# Tuning a minibinder against a clostridial AAA domain-containing protein

The target is an AAA domain-containing protein from Clostridia.

Target sequence: MKIFTAEDRGEIIMIIAAFAGVGKTYFCDHLEDAKDFVCMPYKYFLPETDSDNVEHEKAKADFSLQMNPEYPSNYINAILENMELYKYLVIPSDSSVLAGLEDMHIPYILCFPERTAKEEYRRRYLQRGNNEEFIDIFIGGWDNFMKSLQYDEYGAKIILAEDKYLLDVKDRIDKIILSGELPIQG

Starting binder: MSFIELFQEKLKEEEGSELNPKEIRFIDFEFEDYLEKNGITNPEDEELILKIVAILFDKFIDYNRFMSDF

A model of the two together, with the target as the first chain:
């Protein structure tokens, strides 16, 4: 399948798997045809409410939530349903989700920072209110996270300079969709 | 048994799941990093490997809970 063809009549569907801190929310807030598709209601059993704002605040504040054993299959099914509704479907770069998409031959753009951006991302995590445990995990594992993402041979990769956000590369995202320049493995 | 095989056994026993290829790559990098930082050059002692598995398994579970939250 090629959902990234020049013949697509302006309704190109794009899955963008993006690493923490690249600016998923800002990207989607500035584009009417983009969805910031959080995985929290699929990964965890959430207590009372399921609003997107509540899910984001729960992720920041309470890491004791019980994991749903149907994850990631339940989330991947929801991705498939949402692909038809949005031009840009932005998802987290969760390895179990990406592995499932690859197994189903569903293409994605994979967006993550340069390995040298660690301290800038520590700053971003602090500024957005992530707690010490979150920061210790993501910054402590930074080098190996970036190495692992670099070795992804299936996703069409966009590597962000440390001073860039996802919205800054929208034109590059659009060119990939229209031209099919990046490899689609398969 | 190799490090990754022992890691996969622990994951299967404790979580009932298996590593996908992307996770194997990440865990291999974590193992290599641990060996380098601790000056270990040829870990053949299974007791040592199991200690490393225990440490990296707990870390992996924490990563897994946080990786998809944003």
């Amino acid at each position: 399948m090629k959902i990234f063809t020049a013949e697509d009549r302006g309704e190109i569907i794009m899955i963008i798997a993006a690493f923490a801190g690249v600016g998923k929310t800002y990207f989607c807030d500035h584009l009417e045809d983009a969805k910031d598709f959080v995985c929290m209601p699929y990964k965890y059993f959430l207590p009372e409410t399921d609003s997107d704002n509540v899910e984001h605040e729960k992720a920041k504040a309470d890491f004791s939530l019980q994991m749903n054993p149907e994850y990631p299959s339940n989330y991947i099914n929801a991705i498939l349903e949402n692909m038809e509704l949005y031009k840009y479907l932005v998802i987290p770069s969760d390895s179990s989700v990406l592995a499932g998409l690859e197994d189903m031959h569903i293409p994605y753009i994979l967006c993550f920072p340069e390995r040298t951006a660690k301290e800038e991302y520590r700053r971003r995590y602090l500024q957005r209110g992530n707690n010490e445990e979150f920061i210790d995990i993501f910054i402590g594992g930074w080098d190996n996270f970036m190495k692992s993402l670099q070795y992804d041979e299936y996703g069409a990769k966009i590597i962000l300079a440390e001073d860039k956000y996802l919205l800054d590369v929208k034109d590059r995202i659009d060119k990939i969709i229209l031209s099919g320049e990046l490899p689609i493995q398969g | 048994m190799s490090f990754i095989e022992l890691f996969q056994e622990k994951l299967k026993e404790e979580e009932g799941s298996e590593l996908n290829p992307k996770e194997i790559r990440f865990i291999d990098f974590e193992f290599e990093d641990y060996l380098e930082k601790n000056g270990i050059t040829n870990p053949e002692d299974e007791e040592l490997i199991l200690k490393i598995v225990a440490i990296l398994f707990d870390k992996f579970i924490d990563y897994n809970r946080f990786m998809s939250d944003f």

Every structure and binding effect described here is a computational prediction, not a measurement.

## 1. Position 66

The first mutant changes phenylalanine 66 to tyrosine in the binder's third helix, where the ring lies against target Phe63, Glu133, Phe134, Ile137 and Phe138. This leaves an equally good predicted binder, so the starting sequence remains the working design.

Tyr66 gains a hydrogen bond to target Glu133 but loses target Phe63, and binder Phe70 sheds some packing. Gains and losses may cancel.

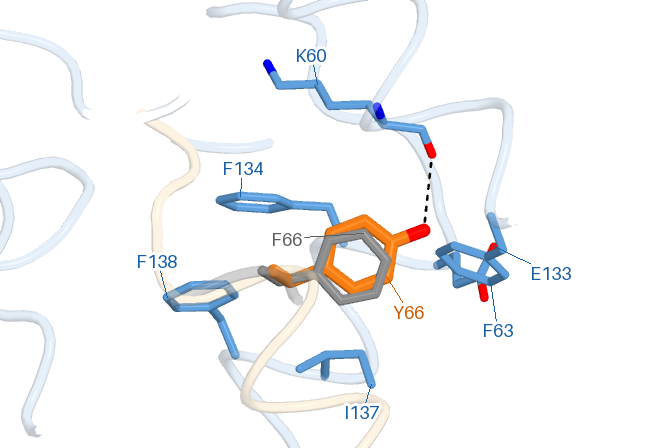
Phenylalanine 66 to tyrosine, with the old side chain gray, the new one orange, and target residues including Glu133, Phe134 and Phe138 blue. Dashes in these pictures mark polar contacts in a single prediction; some don't hold up in repeat predictions, and the text doesn't count them.

## 2. Positions 26 and 64

This mutant combines phenylalanine 26 to leucine, in the second helix, with asparagine 64 to serine. Phe26 rests on target Asn144, Phe145 and Ser148, while Asn64 makes a backbone hydrogen bond with target Lys43. With both changes, engagement will likely be enhanced, and the mutant becomes the working design.

Both new residues keep the old contacts, and binder Asp69 gains a salt bridge to target Lys60. Leucine may fit its helical patch more easily, but neither change can be credited alone.

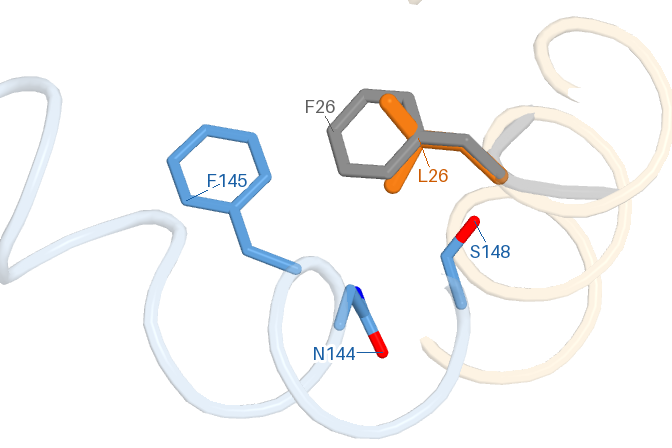
Phenylalanine 26 to leucine, beside target Asn144, Phe145 and Ser148.

## 3. Position 29

Changing phenylalanine 29 to asparagine replaces a second-helix ring that covers target Asn144, Lys147, Ser148 and Tyr151. The mutant is predicted to fall far short of the working design.

No reliable bound arrangement emerges. A small polar amide probably cannot replace the ring's broad nonpolar surface.

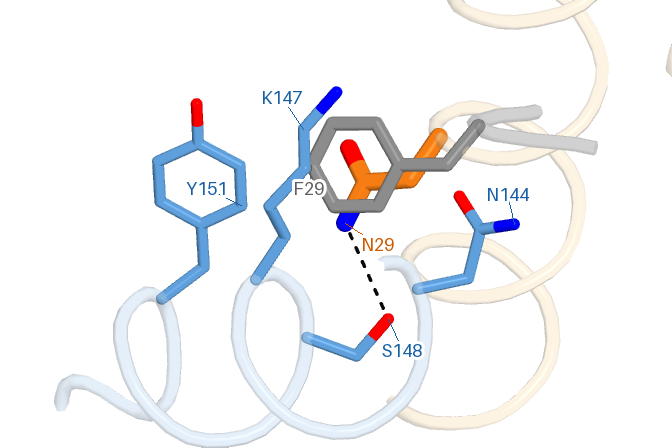
Phenylalanine 29 to asparagine, with target Asn144, Lys147, Ser148 and Tyr151.

## 4. Positions 22, 26 and 29

Here the changes are lysine 22 to tyrosine, leucine 26 to phenylalanine and phenylalanine 29 to histidine. Lys22 forms salt bridges with target Glu102 and Asp152 and a hydrogen bond with Tyr108; the other two lie along the target helix bearing Ser148. Predicted affinity drops sharply relative to the working design.

The binder's placement is uncertain. Since the starting design accommodates Phe26, the lost charge at 22 and the more polar ring at 29 are likelier causes.

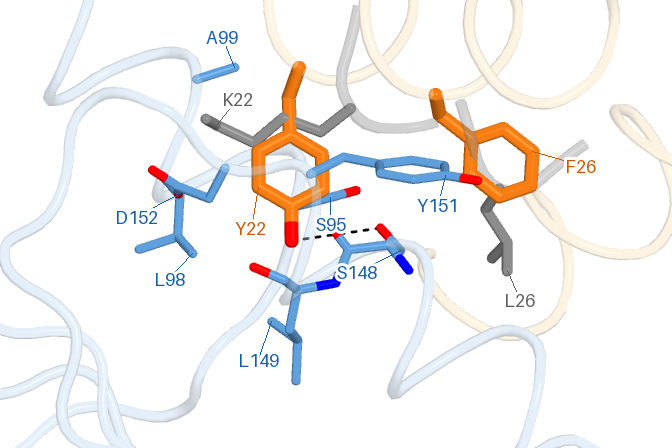
Lysine 22 to tyrosine and leucine 26 to phenylalanine, near target Leu98, Ser148 and Asp152.

## 5. Position 67

Next comes methionine 67 to isoleucine, at a third-helix position touching target Phe145. The expected consequence is weakened binding, so methionine stays.

Ile67 reaches target Phe138 as well, while binder Arg25 loses a hydrogen bond and Asp69 its salt bridge. The contacts give no clear explanation, though a branched side chain may suit this helix less than flexible methionine.

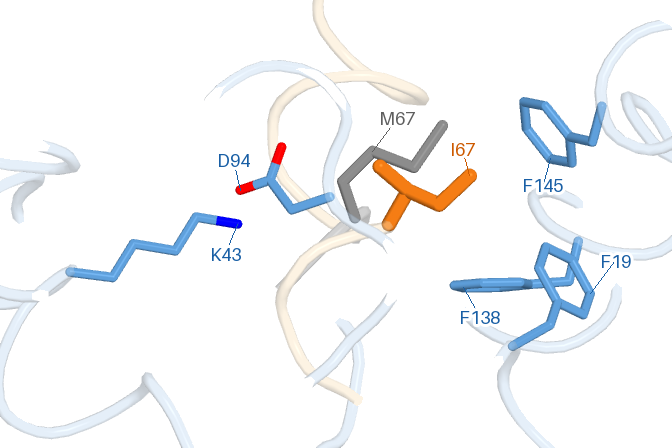
Methionine 67 to isoleucine, with target Phe19, Phe138 and Phe145.

## 6. Position 23

This mutant changes glutamate 23 to histidine, where the second helix only grazes target Ser95. Judged against the working design, the predicted effect is a reduction in binding.

His23 lies against target Ser95 and Ser96, and the same Arg25 and Asp69 bonds disappear from the binder. A bulky ring may gain little by resting on small polar residues.

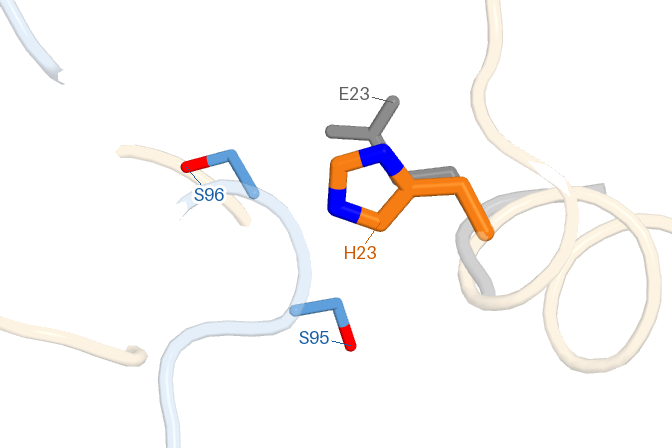
Glutamate 23 to histidine, beside target Ser95 and Ser96.

## 7. Positions 29 and 66

Phenylalanine 29 to histidine is paired with phenylalanine 66 to leucine. The first ring covers the target's surface from Asn144 to Tyr151, and the second meets target Glu133, Phe134, Ile137 and Phe138. The pair leaves a much weaker predicted binder.

The complex cannot be modelled with confidence. Each contacting helix gives up nonpolar surface, and either loss could be responsible.

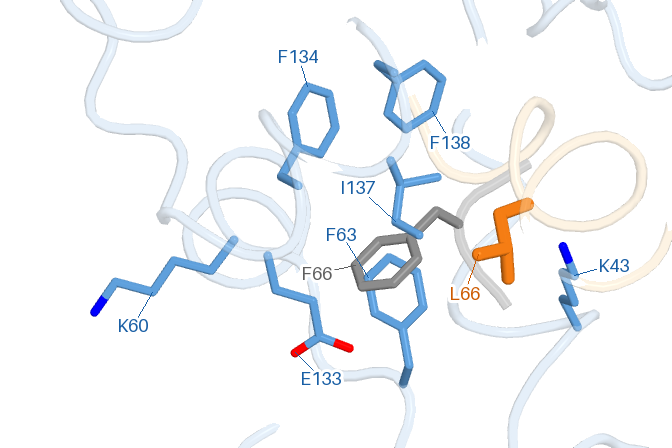
Phenylalanine 66 to leucine, among target Phe63, Phe134, Ile137 and Phe138.

## 8. Position 25

The change is arginine 25 to leucine, in the second helix. Arg25 hydrogen bonds to the backbone of target Ser148 and leans on that residue and Tyr151. If the binder takes on leucine, engagement will likely be preserved, and the working design stands.

Leu25 keeps only target Tyr151, while binder Glu23 gains a hydrogen bond to target Ser95. Arginine's charge and hydrogen bond appear dispensable.

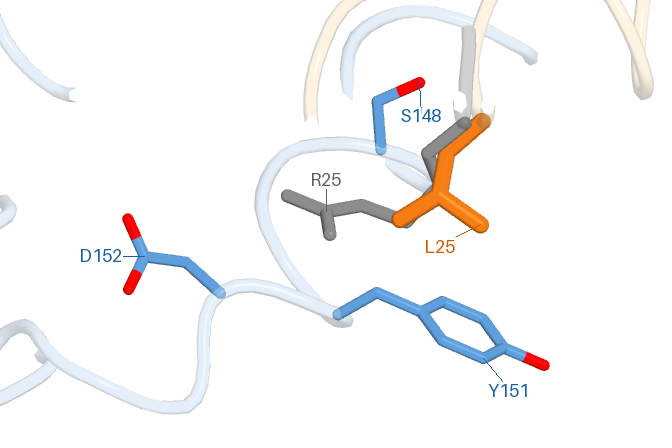
Arginine 25 to leucine, with target Ser148, Tyr151 and Asp152.

## 9. Positions 23, 25 and 66

This mutant carries glutamate 23 to arginine, arginine 25 to methionine and phenylalanine 66 to methionine. The old residues respectively brush target Ser95, contact Ser148 and Tyr151, and sit against the patch around Phe134. In prediction, it underperforms the working design by a wide margin.

Arg23 gains a salt bridge to target Asp94 and a hydrogen bond to Ser95. Met25 retains target Tyr151, and Met66 reaches much of the old patch. Losing the flat ring at 66 may matter, but the contacts do not explain so large a drop.

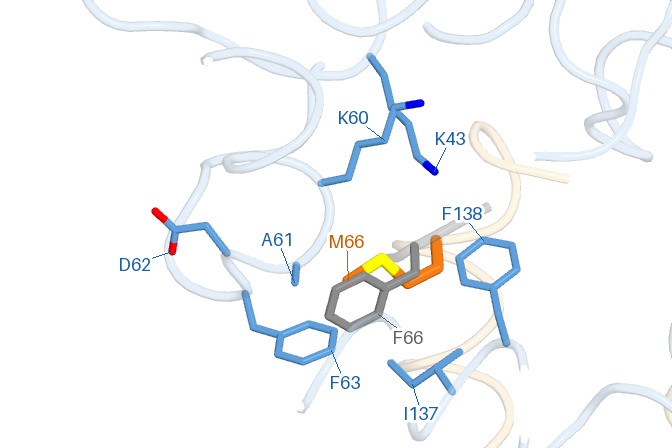
Phenylalanine 66 to methionine, near target Ala61, Phe63, Ile137 and Phe138.

## 10. Positions 25, 66 and 70

The changes are arginine 25 to lysine, phenylalanine 66 to asparagine and phenylalanine 70 to leucine. Arg25 contacts target Ser148 and Tyr151, both rings touch target Phe138, and the terminal Phe70 also reaches target Phe145 and Lys24. Computed affinity is greatly decreased relative to the working design.

No dependable binding geometry is found. A polar amide at 66, facing a largely hydrophobic patch, is a plausible but unisolated cause.

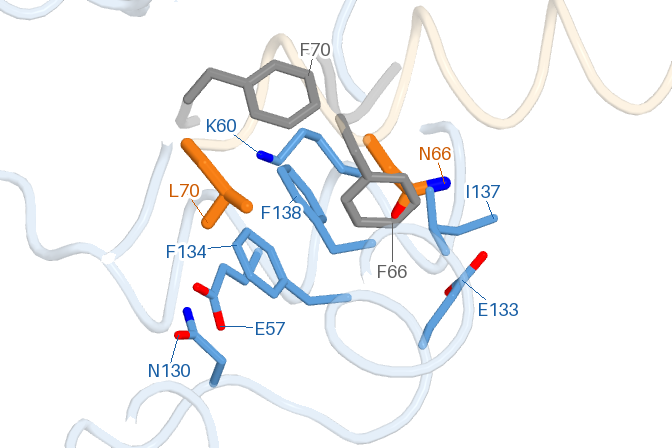
Phenylalanine 70 to leucine and phenylalanine 66 to asparagine, overlaid on the working design's pose near target Phe134, Ile137 and Phe138.

## 11. Positions 33, 62 and 69

This mutant combines aspartate 33 to glutamate, aspartate 62 to lysine and aspartate 69 to asparagine. Asp33 skims target Asn144, Asp62 touches target Ile137, and Asp69 contacts target Phe134 and pairs with Lys60. The predicted consequence is weaker binding.

Glu33 and Lys62 form salt bridges with target Lys147 and Asp136 respectively, while Asn69 shifts to target Met40 and Lys43. Exposed charge pairs compete with water, so the new ones may contribute little.

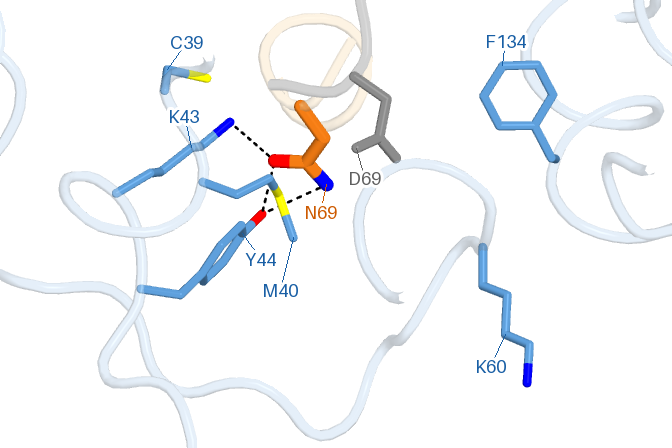
Aspartate 69 to asparagine, with target Met40, Lys43, Lys60 and Phe134.

## 12. Positions 26 and 66

Leucine 26 to isoleucine accompanies phenylalanine 66 to tryptophan. Leu26 touches target Asn144, Phe145 and Ser148, and Phe66 occupies the patch around target Phe134. Against the working design, the modelled effect on binding is a large reduction.

Ile26 retains only target Ser148, and Trp66 spreads toward target Lys60 and Ala61. Poorer packing at 26, excess bulk at 66, or both could account for it.

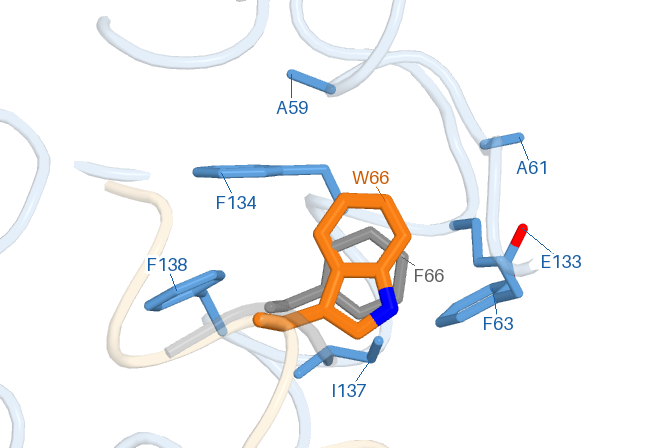
Phenylalanine 66 to tryptophan, near target Ala61, Phe63, Phe134 and Phe138.

## 13. Position 23

Changing glutamate 23 to aspartate shortens the side chain at the edge of target Ser95. This leaves a stronger predicted binder, which becomes the working design.

Asp23 hydrogen bonds to target Ser95, probably because the shorter chain positions its carboxylate well with less flexibility to lose. Binder Arg25's hydrogen bond and Asp69's salt bridge vanish here too, suggesting that neither is essential.

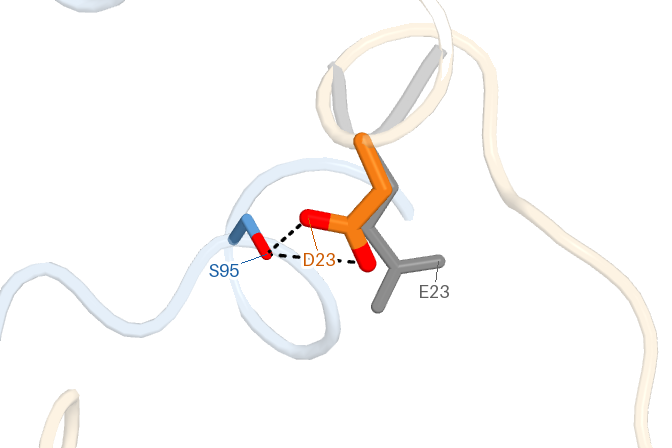
Glutamate 23 to aspartate, beside target Ser95.

## 14. Positions 23 and 29

This mutant has aspartate 23 to asparagine and phenylalanine 29 to leucine. Asp23 bonds to target Ser95, and Phe29 lies on target Asn144, Lys147 and Ser148. If the binder takes on both, engagement will likely be impaired.

Both replacements keep those partners, so the contacts leave the result unexplained. A neutral amide may bond less strongly, or leucine may cover less surface.

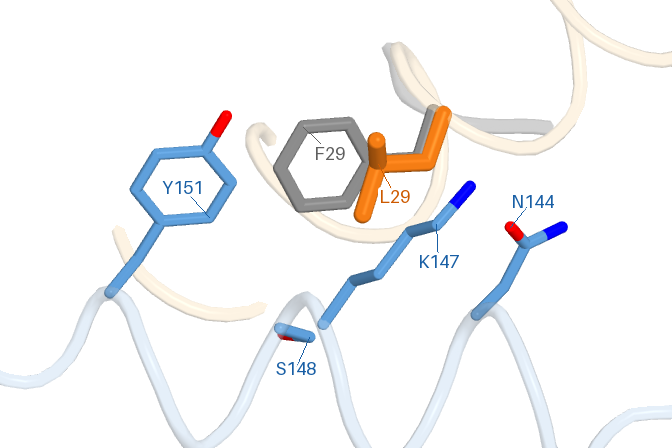
Phenylalanine 29 to leucine, with target Asn144, Lys147, Ser148 and Tyr151.

## 15. Positions 23, 67 and 70

Here the changes are aspartate 23 to glutamate, methionine 67 to phenylalanine and phenylalanine 70 to glutamate. The old residues contact target Ser95, Phe145 and Ala20 respectively. The mutant is expected to perform far below the working design.

Glu23 loses the hydrogen bond, Phe67 adds target Phe19 and Phe138, and Glu70 pairs with target Arg128. Undoing the aspartate probably contributes, and the new ring may crowd its aromatic neighbors.

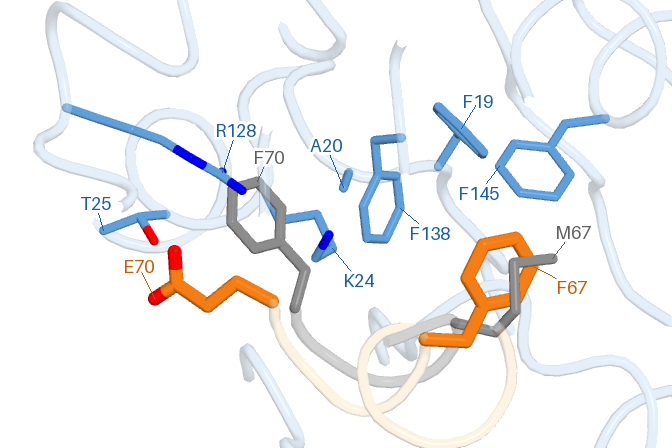
Phenylalanine 70 to glutamate and methionine 67 to phenylalanine, near target Phe19, Arg128, Phe138 and Phe145.

## 16. Positions 22, 26 and 69

This mutant combines lysine 22 to leucine, leucine 26 to tryptophan and aspartate 69 to serine. Lys22 bonds to target Glu102, Tyr108 and Asp152, Leu26 sits by target Phe145 and Ser148, and Asp69 hardly reaches target Phe134. Predicted affinity falls well below that of the working design.

Leu22 keeps some packing but none of the polar bonds, Trp26 loses target Ser148, and Ser69 touches target Lys60. The missing positive charge is a likely contributor, though it is not tested alone.

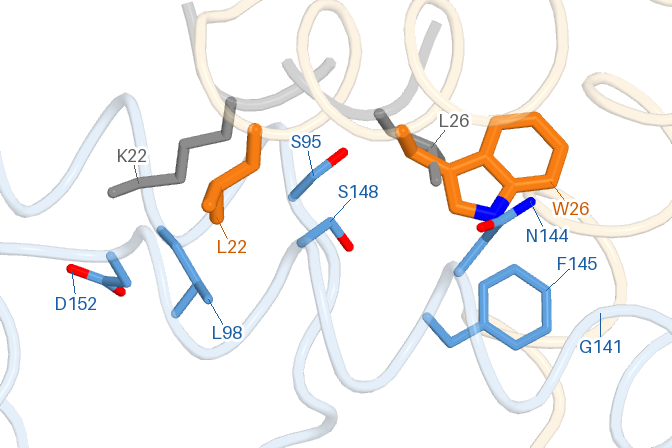
Lysine 22 to leucine and leucine 26 to tryptophan, near target Leu98, Phe145, Ser148 and Asp152.

## 17. Positions 62, 69 and 70

The changes are aspartate 62 to leucine, aspartate 69 to asparagine and phenylalanine 70 to asparagine. Asp62 touches target Ile137, Asp69 just brushes target Phe134, and Phe70 rests on target Ala20. The predicted consequence is strengthened binding, and all three are kept.

Leu62 lies against target Phe63, Glu133 and Ile137, and Asn69 against target Met40. Asn70 hydrogen bonds to target Arg128 and, through the backbone, to Lys24. Removing an acid near target Glu133 and adding polar bonds at the terminus may both help. Asn69 also appears in mutant 11, which fares worse, so no single change earns the credit.

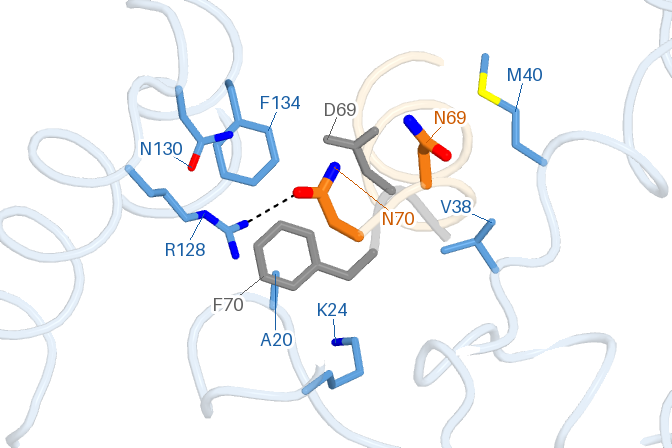
Phenylalanine 70 to asparagine and aspartate 69 to asparagine, near target Lys24, Met40, Arg128 and Phe134.

## What the predictions favor

Mutant 17 is the best design overall, with a confidently modelled interface and far better predicted binding than the start. It carries Asp23, Leu26, Leu62, Ser64, Asn69 and Asn70.

Final binder: MSFIELFQEKLKEEEGSELNPKDIRLIDFEFEDYLEKNGITNPEDEELILKIVAILFDKFILYSRFMSNN

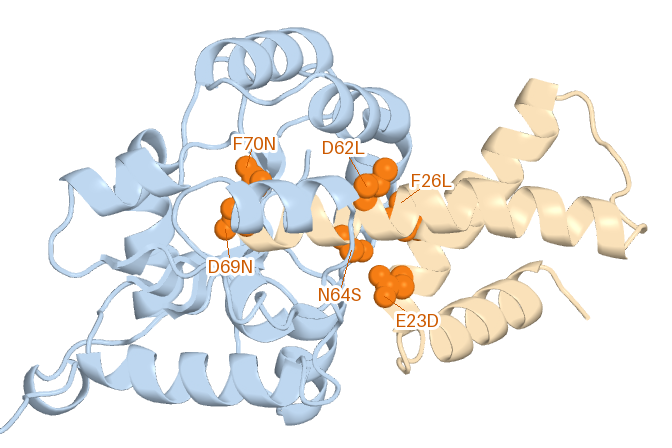
The final complex, with the target pale blue, the binder pale orange and side chains that differ from the start as orange spheres.

On the binder's second helix, the predictions favor Lys22 between target Glu102 and Asp152, a short acid at 23 for target Ser95, and Leu26 and Phe29 along the target helix from Asn144 to Tyr151. Position 25 accepts leucine as well as arginine.

On the third helix, they favor Leu62 by target Ile137, phenylalanine or tyrosine at 66 against target Phe134 and Phe138, and flexible Met67 near target Phe19. Small neutral polar residues suit binder positions 64, 69 and 70, although these and the leucines at 26 and 62 are supported only in combination.

The clearest things to avoid are asparagine at 29, histidine at 23 and isoleucine at 67. Mutants that replace Lys22, or put anything but phenylalanine or tyrosine at 66, also fare badly, always alongside other changes. Extra salt bridges and bulkier side chains are no guarantee of better predicted binding.